User: The target is a Kp4 domain-containing protein from Purpureocillium.

Target sequence: MQLHYSLVAVLASLHIAVASGRKGSCDGNWTCDHAWTAGMPVLQWIRAQTFSFPKGHRFKSGEHIICRYYMWGPAGFCAFLENTKDGASGQRVLELLKAIADRGCTRCGSYPVKGEKGTPEWDGQLTVNYVHATNCEGACI

Starting antibody Fv: VH: EVQLQQSGAELVKAGASVKLSCPASGLTLTDFTVHWVKQRPEQGLEWIGRIFPKTGKTKFDPKFQGKATITADTSSNTAYLQLSSLTSEDTAVYYCARFSPTDGSYWGQGTTLTVSS VL: DIQMTQSSSSFSVSLGDRVTITCKATEDVLGQVAWYQQKPGSAPRLLISGASTLQTGVPSRFSGSGSGKDYTLSITSLQTEDVATYYCQQDYKEYITFGGGTKLEIK

A model of the two together, with the target as the first chain:
């Protein structure tokens, strides 16, 4: 049985269009181009840190949530909220990490806390980016 | 010893193009991000853009979109900055620098470009 | 783009002075600030990364501090070799930007 090549090409085209949603970005510090760890892009590694992750905890703006050292540290890559007054639950953080990945980001990126209708400057966003000191490795709490 | 040995001074006529080179020795260019910085006489530093030679991915400050092209040749371990449609505003010293997440930045000596009318 | 503003373009200083150079970002840059020293005819030299991390070989009289949008470079007991132009630089987002520079001049 032979899979139809045109079906694969159509699905790939639809995937690219879906991945380029209107909100968020894949932009970050220049070190993001180097952000591979444990044989995978760092966003994939961060998203895998779900064991004992506190889904019910409310994270505040600026708190490091999940981090991975670059080399021996202390610098590395973290997920954190910014520009949010109310923070977000751990469950919402996992959803936002998925949203970053779904738009096609593999290493660094951001997505509005309130989704496609959010204003990142006022409503906040979840960000995965380089930091000069992670202060933790894996889930930070 | 690590070196970024930038090409020598250039005198080029307005309207022409120029390609500045940044050969590296003592390092493998694909391990780093290479940045280009402009400094006009008596003025500050302006970031032009960067390349990650391993992938060829580039990023530019919007002010240099359409003016600057950044390339790398991994076989010669050299990064390049090309500037098009030269004007007197392009008269400056141009630095290449390699940035490392662990070792900070290392800068070439700069190339002086003079654009004559 | 995130703009970096150094409020003073120059300072007149005396040897032995404590000098403080400030830099303000238009957005929170989360400590992603570097400080560079540049002497005439030379490339910039990295002094401080991550707002406060002193680079190897940089004298301990240099220090950096700050958070959010506001950052400072301090020099205690100024020496003759510290007469230079100092730039702040952010690299938090995809575009790198420099401050306009602050030149130290001897009185």
């Amino acid at each position: 049985m032979q899979l139809h090549y045109s079906l694969v090409a159509v699905l790939a085209s639809l995937h690219i269009a879906v991945a380029s949603g209107r909100k968020g970005s894949c932009d970050g510090n220049w070190t993001c181009d180097h952000a591979w760890t444990a044989g995978m892009p760092v966003l994939q590694w961060i998203r895998a840190q779900t064991f004992s992750f506190p889904k019910g905890h409310r994270f505040k703006s600026g708190e490091h949530i999940i981090c991975r050292y670059y080399m021996w540290g202390p610098a590395g890559f973290c997920a954190f909220l910014e520009n949010t007054k109310d923070g977000a639950s751990g469950q919402r953080v996992l959803e936002l990490l998925k949203a970053i990945a779904d738009r096609g980001c593999t290493r660094c990126g951001s997505y509005p806390v309130k989704g496609e209708k959010g204003t990142p400057e006022w409503d906040g966003q979840l960000t995965v980016n380089y930091v000069h000191a992670t202060n933790c490795e894996g889930a930070c709490i | 010893e690590v070196q970024l040995q930038q090409s020598g001074a250039e005198l080029v006529k307005a309207g022409a193009s120029v390609k500045l080179s940044c050969p590296a020795s003592g390092l493998t260019l694909t391990d780093f991000t290479v940045h280009w910085v402009k400094q006009r006489p008596e003025q500050g530093l302006e970031w032009i853009g960067r390349i990650f030679p391993k992938t060829g991915k580039t990023k530019f400050d919007p002010k240099f979109q359409g003016k600057a092209t950044i390339t790398a040749d991994t076989s010669s371990n050299t990064a390049y900055l090309q500037l098009s449609s030269l004007t007197s505003e392009d008269t400056a010293v141009y630095y290449c620098a390699r940035f490392s997440p662990t070792d900070g930045s290392y800068w070439g000596q700069g190339t002086t470009l003079t654009v004559s009318s | 783009d995130i703009q970096m503003t150094q409020s003073s373009s120059s300072f007149s200083v005396s040897l032995g002075d404590r000098v403080t150079i400030t830099c303000k970002a238009t957005e929170d840059v989360l400590g992603q600030v570097a400080w560079y020293q540049q002497k005439p005819g030379s490339a910039p030299r990295l002094l401080i990364s991550g707002a406060s991390t002193l680079q190897t070989g940089v004298p301990s009289r240099f220090s950096g501090s700050g958070s959010g949008k506001d950052y400072t470079l301090s020099i205690t007991s100024l020496q003759t070799e510290d007469v230079a132009t100092y730039y702040c630089q952010q690299d938090y987002k995809e575009y790198i930007t420099f401050g306009g520079g602050t030149k130290l001049e001897i009185k």

Expert: Every structure and binding outcome here is predicted from models of the target and binder together, not measured.

User: Take H: and L: as the heavy and light chains, each numbered sequentially, and leave target residues unprefixed. L:E94 in CDR-L3 rests against D27, another negative charge. What does L:E94Y do?

Expert: Computed binding goes down sharply, and the starting design remains the incumbent. No reliable binding arrangement emerges, so there are no new contacts to interpret. Tyrosine removes the charge repulsion, but its ring may be too bulky here.

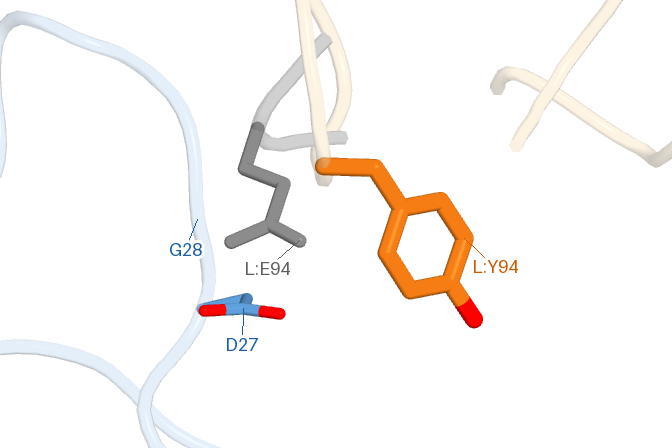
L:E94Y beside D27 and G28, with the old side chain gray, the new one orange and target residues blue. Throughout, dashed lines are the polar contacts of just the one model drawn; some don't hold up in repeat predictions, and the text doesn't count them.

User: H:F32 in CDR-H1 grazes H34, while H:F52 in CDR-H2 lies against D33 and H34. How about H:F32Y+H:F52I?

Expert: This is a far poorer predicted binder, so neither mutation is kept. The antibody cannot be placed on the target with confidence, leaving it unclear whether the added hydroxyl, the branched isoleucine or both are responsible.

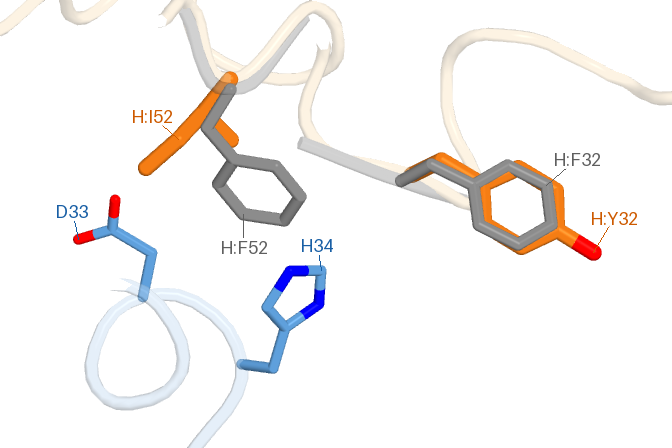
H:F32Y+H:F52I laid onto the earlier design's pose, near D33 and H34.

User: Consider H:T33S+L:L30Y+L:Y92F+L:E94S. H:T33 touches W30 and hydrogen-bonds to H34, L:L30 in CDR-L1 meets F80, and L:E94 adjoins D27. L:Y92 contacts F80 and hydrogen-bonds to E82 and, through its backbone, to N29 and N129.

Expert: The combination is predicted to stabilize the complex and becomes the incumbent. L:Y30 spreads across G62, F80 and E82 and hydrogen-bonds to the N83 backbone. L:F92 sits against F80 and E82, retaining only the N129 bond. H:S33 keeps W30 but loses the H34 bond, and L:S94 touches D27 without repelling it.

Elsewhere, L:K93 gains a salt bridge to E82, L:Q32 bonds to the H132 backbone, and L:D91 trades its W30 hydrogen bond for one to H132. Broader packing and charge relief plausibly help, though no single mutation can take the credit.

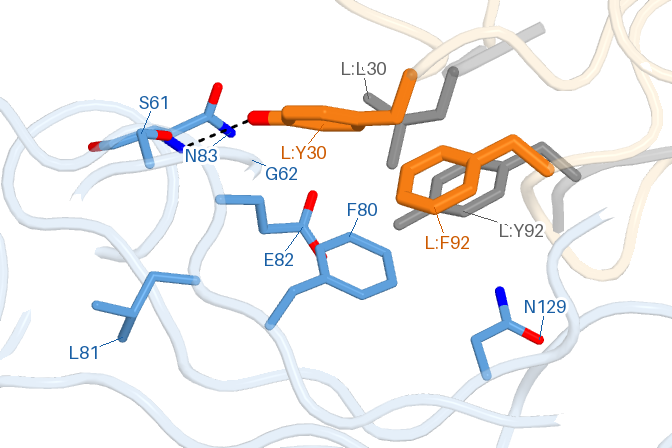
L:Y92F and L:L30Y among target residues including G62, F80, E82, N83 and N129.

User: H:F99 in CDR-H3 presses against W30, and L:D91 in CDR-L3 hydrogen-bonds to N29 and H132. What happens with H:F99Y+L:D91E?

Expert: It badly underperforms the incumbent in silico and is dropped. The modeled complex is too uncertain to describe. Both mutations are conservative, but each lengthens a side chain near N29 or W30, where there may be little spare room.

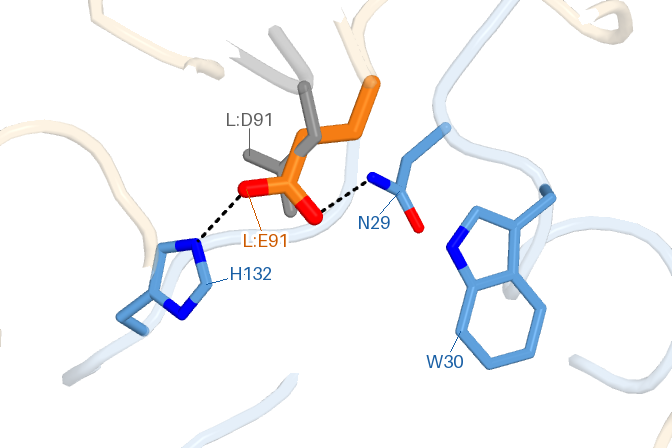
L:D91E with N29, W30 and H132.

User: And H:R50K+L:S49A? H:R50 in CDR-H2 contacts W30 and forms a salt bridge with D33, while the framework residue L:S49 just reaches H132.

Expert: Computed binding goes down, so the incumbent stands. Lysine preserves both the W30 contact and the salt bridge, alanine still skims H132, and H:F32 now leans on H34. These contacts do not explain the decline.

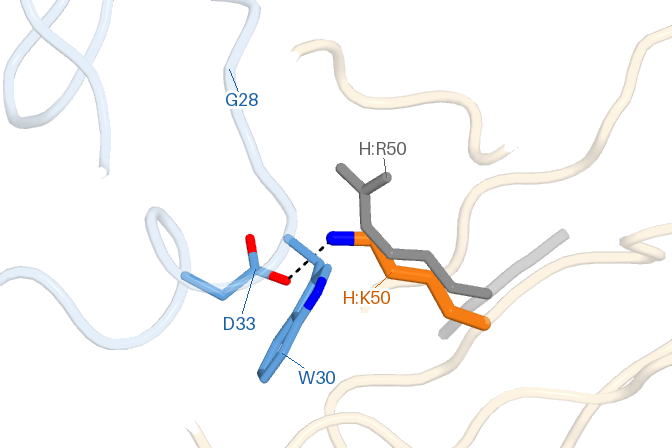
H:R50K near G28, W30 and D33.

User: What about H:R50Y+H:F52N? That replaces the same arginine at W30 and D33, along with the phenylalanine covering D33 and H34.

Expert: This design is a better predicted binder, and both mutations carry forward. H:Y50 stays against W30 and hydrogen-bonds to D33, while H:N52 makes only glancing contact with D33 and H34. H:S33 gains a hydrogen bond to H34, and H:K57 settles against D33.

Tyrosine may suit this spot by offering a ring to the tryptophan and a hydroxyl to the aspartate, but its effect cannot be separated from that of H:F52N.

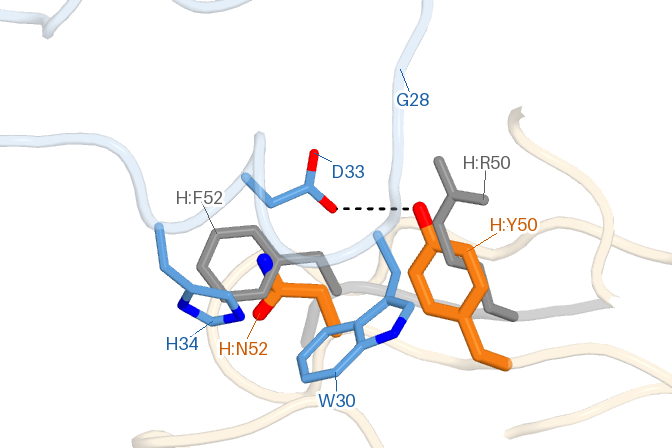
H:R50Y+H:F52N with G28, W30, D33 and H34.

User: In the incumbent, H:P101 in CDR-H3 touches T31, Y70 and Y130. How does H:P101S fare?

Expert: Computed binding is essentially unchanged, and proline stays. Serine hydrogen-bonds to Y130 and H132 and rests against the latter. L:I96 picks up W30, while H:T102 loses Y70. The new interactions may simply offset the packing given up.

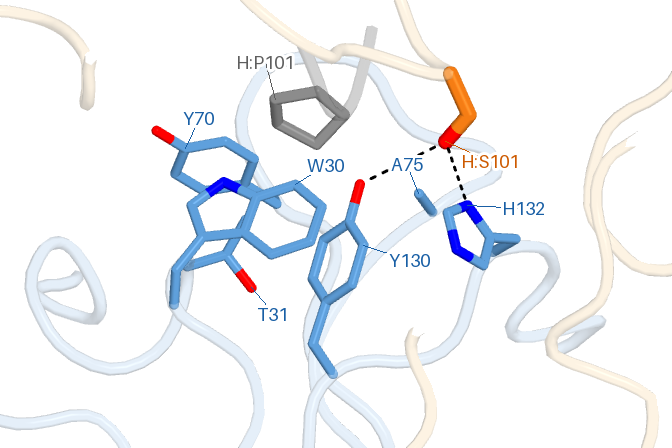
H:P101S amid target residues including T31, Y70, Y130 and H132.

User: H:F32 has only a marginal contact with H34. What comes of H:F32L?

Expert: It outperforms the incumbent in silico and takes its place. Leucine brushes W30, H34 and Y70. A smaller, more flexible hydrophobic side chain may fit this edge of the interface better, although such faint contacts are thin evidence.

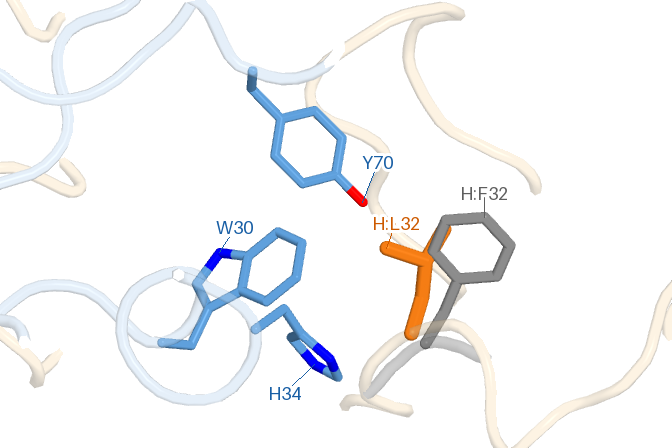
H:F32L near W30, H34 and Y70.

User: L:D91 currently bonds to N29 through its backbone, and both touches and hydrogen-bonds to H132. What is the effect of L:D91T?

Expert: It is predicted to destabilize the complex greatly, so aspartate is retained. Threonine keeps the backbone bond and meets W30 but gives up H132. The salt bridge from L:K93 to E82 and the contact of H:T102 with Y70 also disappear.

New contacts from H:P101 to T31, L:Q32 to H132 and L:I96 to W30 apparently do not compensate. A short carboxylate probably suits the H132 imidazole and may help position the loop.

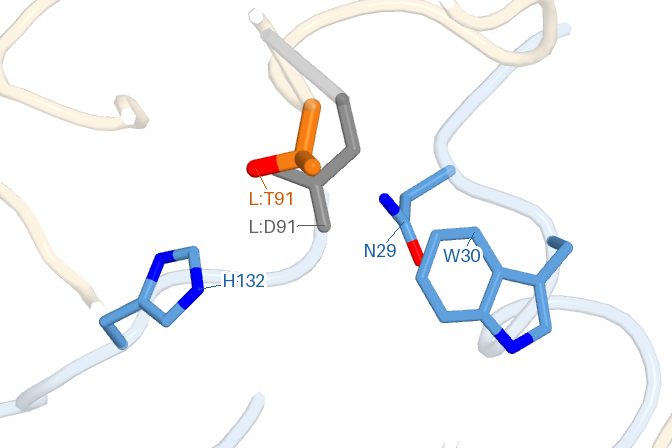
L:D91T with N29, W30 and H132, the old binder laid onto the new pose.

User: How does H:T30S+H:P101V+L:Y30H+L:D91M compare? H:T30 skims H34, and H:P101 contacts Y70 and Y130. L:Y30 covers G62, F80 and E82 and bonds to N83, while L:D91 bonds to N29 and H132.

Expert: Computed binding falls steeply, and none of these is adopted. H:S30 has no persistent contact, and H:V101 adds W30 to the proline's partners. L:H30 keeps G62 and F80 and bonds to H64, but loses E82 and N83. L:M91 retains just the backbone bond to N29.

L:Q32 gains Y130 and L:T53 bonds to H132, yet L:F92 and L:K93 both let go of E82, and H:T102 of Y70. The resemblance to L:D91T makes losing the aspartate a suspect, though any of the mutations could contribute.

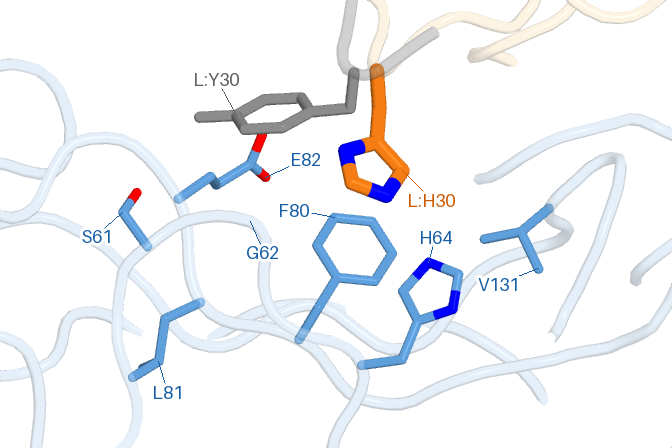
L:Y30H among target residues including G62, H64, F80 and E82.

User: In CDR-H1, H:L32 lightly touches W30, H34 and Y70, and H:H35 sits against W30. What does H:L32Q+H:H35W give?

Expert: A much poorer predicted binder, leaving the incumbent in place. Glutamine grazes only H34, while the new tryptophan still contacts W30. The contacts hardly account for so large a drop. Crowding by the bigger ring and loss of leucine's hydrophobicity are both possible causes.

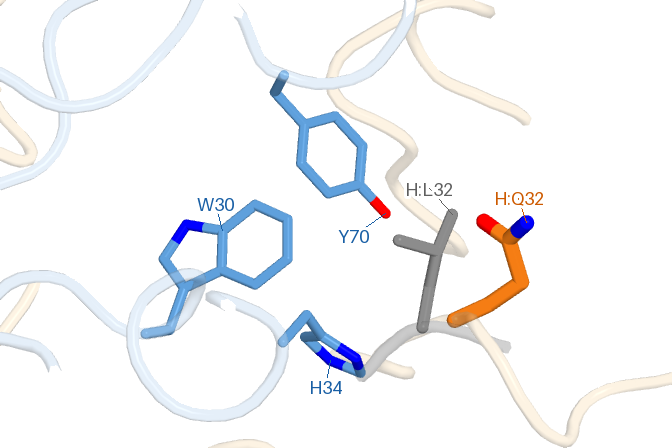
H:L32Q with W30, H34 and Y70.

User: H:D31, also in CDR-H1, scarcely reaches H34. What about H:D31T?

Expert: Computed binding goes up, making this design the incumbent. Threonine has the same faint contact with H34, so the contacts offer no explanation. Removing a negative charge or altering the loop's preferred shape might help indirectly.

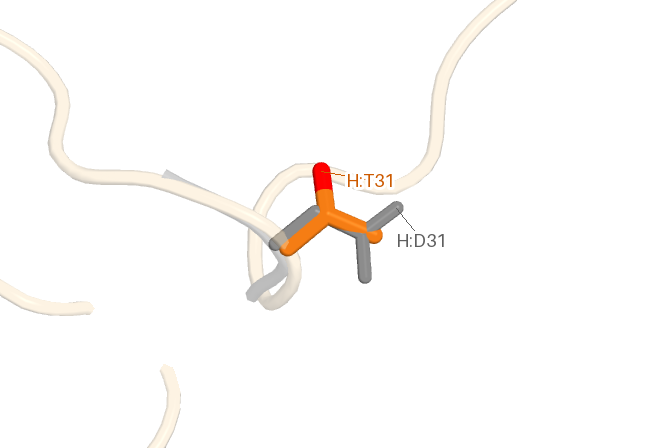
H:D31T, with no target residue close enough to be drawn.

User: L:K93 in CDR-L3 forms a salt bridge with E82. How does L:K93R do?

Expert: It performs about the same in silico, so lysine remains. Arginine makes the same salt bridge, suggesting that either positive side chain serves here.

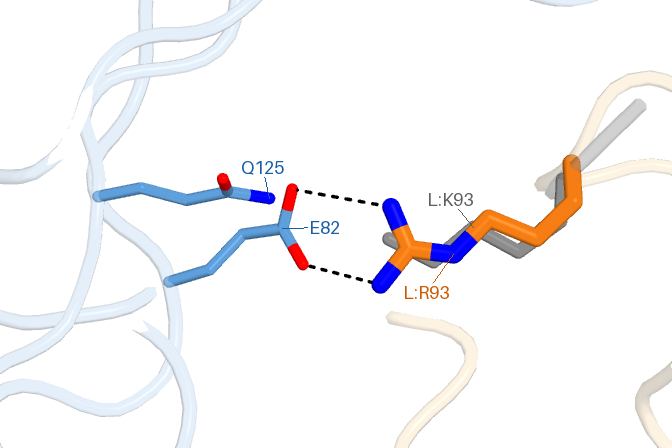
L:K93R beside E82 and Q125.

User: L:Y30 lies across G62, F80 and E82 and hydrogen-bonds to the N83 backbone. What happens with L:Y30D?

Expert: The mutation is predicted to strongly destabilize the complex and is not kept. Aspartate loses those contacts and merely brushes H64 and V131, although H:Y50 gains packing against D33 and L:S94 against D27. It is probably too short and polar to cover F80, and E82 may repel it.

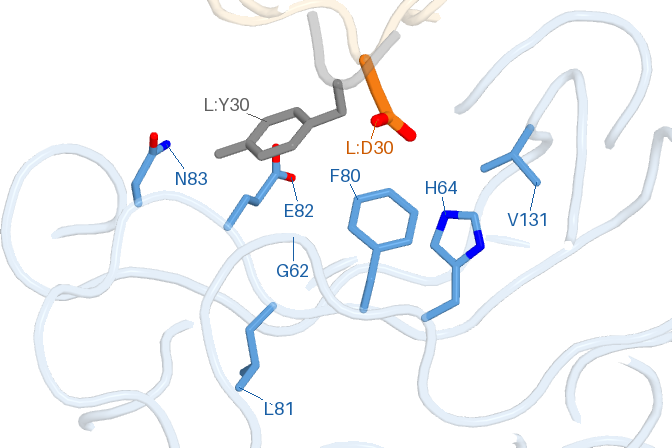
L:Y30D with target residues including G62, H64, F80, E82, N83 and V131.

User: Which design is best overall?

Expert: The one carrying H:D31T+H:F32L+H:T33S+H:R50Y+H:F52N+L:L30Y+L:Y92F+L:E94S. It is a far better predicted binder than the starting Fv, and its interface is modeled with confidence.

Its sequence: VH: EVQLQQSGAELVKAGASVKLSCPASGLTLTTLSVHWVKQRPEQGLEWIGYINPKTGKTKFDPKFQGKATITADTSSNTAYLQLSSLTSEDTAVYYCARFSPTDGSYWGQGTTLTVSS VL: DIQMTQSSSSFSVSLGDRVTITCKATEDVYGQVAWYQQKPGSAPRLLISGASTLQTGVPSRFSGSGSGKDYTLSITSLQTEDVATYYCQQDFKSYITFGGGTKLEIK

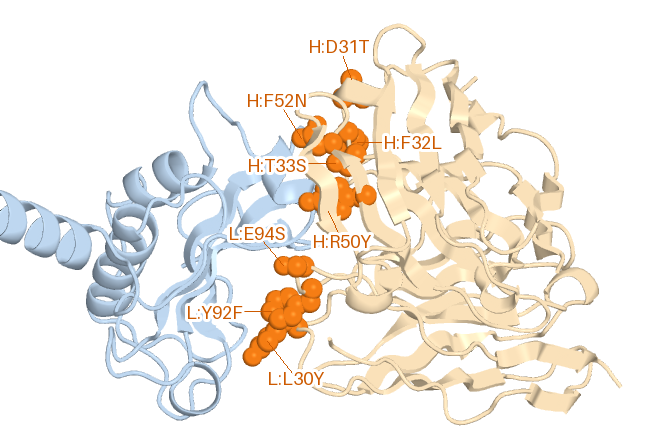
The whole final complex, with the target pale blue, the binder pale orange and side chains that differ from the start as orange spheres.

User: What does this target want from a binder?

Expert: The predictions favor surrounding W30 with the rings of H:H35, H:Y50 and H:F99, alongside the smaller H:L32 and H:S33, which also engage H34. Nearby, H:P101 and H:T102 cover the aromatic patch of Y70, W72 and Y130. Around F80, they favor the aromatic pair L:Y30 and L:F92, with the tyrosine also bonding to N83.

The target's acidic residues take positive or hydrogen-bonding partners: H:K59 for D27, H:K57 and H:Y50 for D33, and lysine or arginine at L:93 for E82. Aspartate is favored at L:91, linking N29 and H132, with L:Q32 also holding H132. Every design replacing that aspartate has much lower computed binding, though only threonine appears in isolation.

The predictions argue against aspartate at L:30 and tyrosine at L:94, where the best design has a small, neutral serine. More tentatively, since those mutations come paired with others, they discourage enlarging H:H35 or H:F99 beside W30.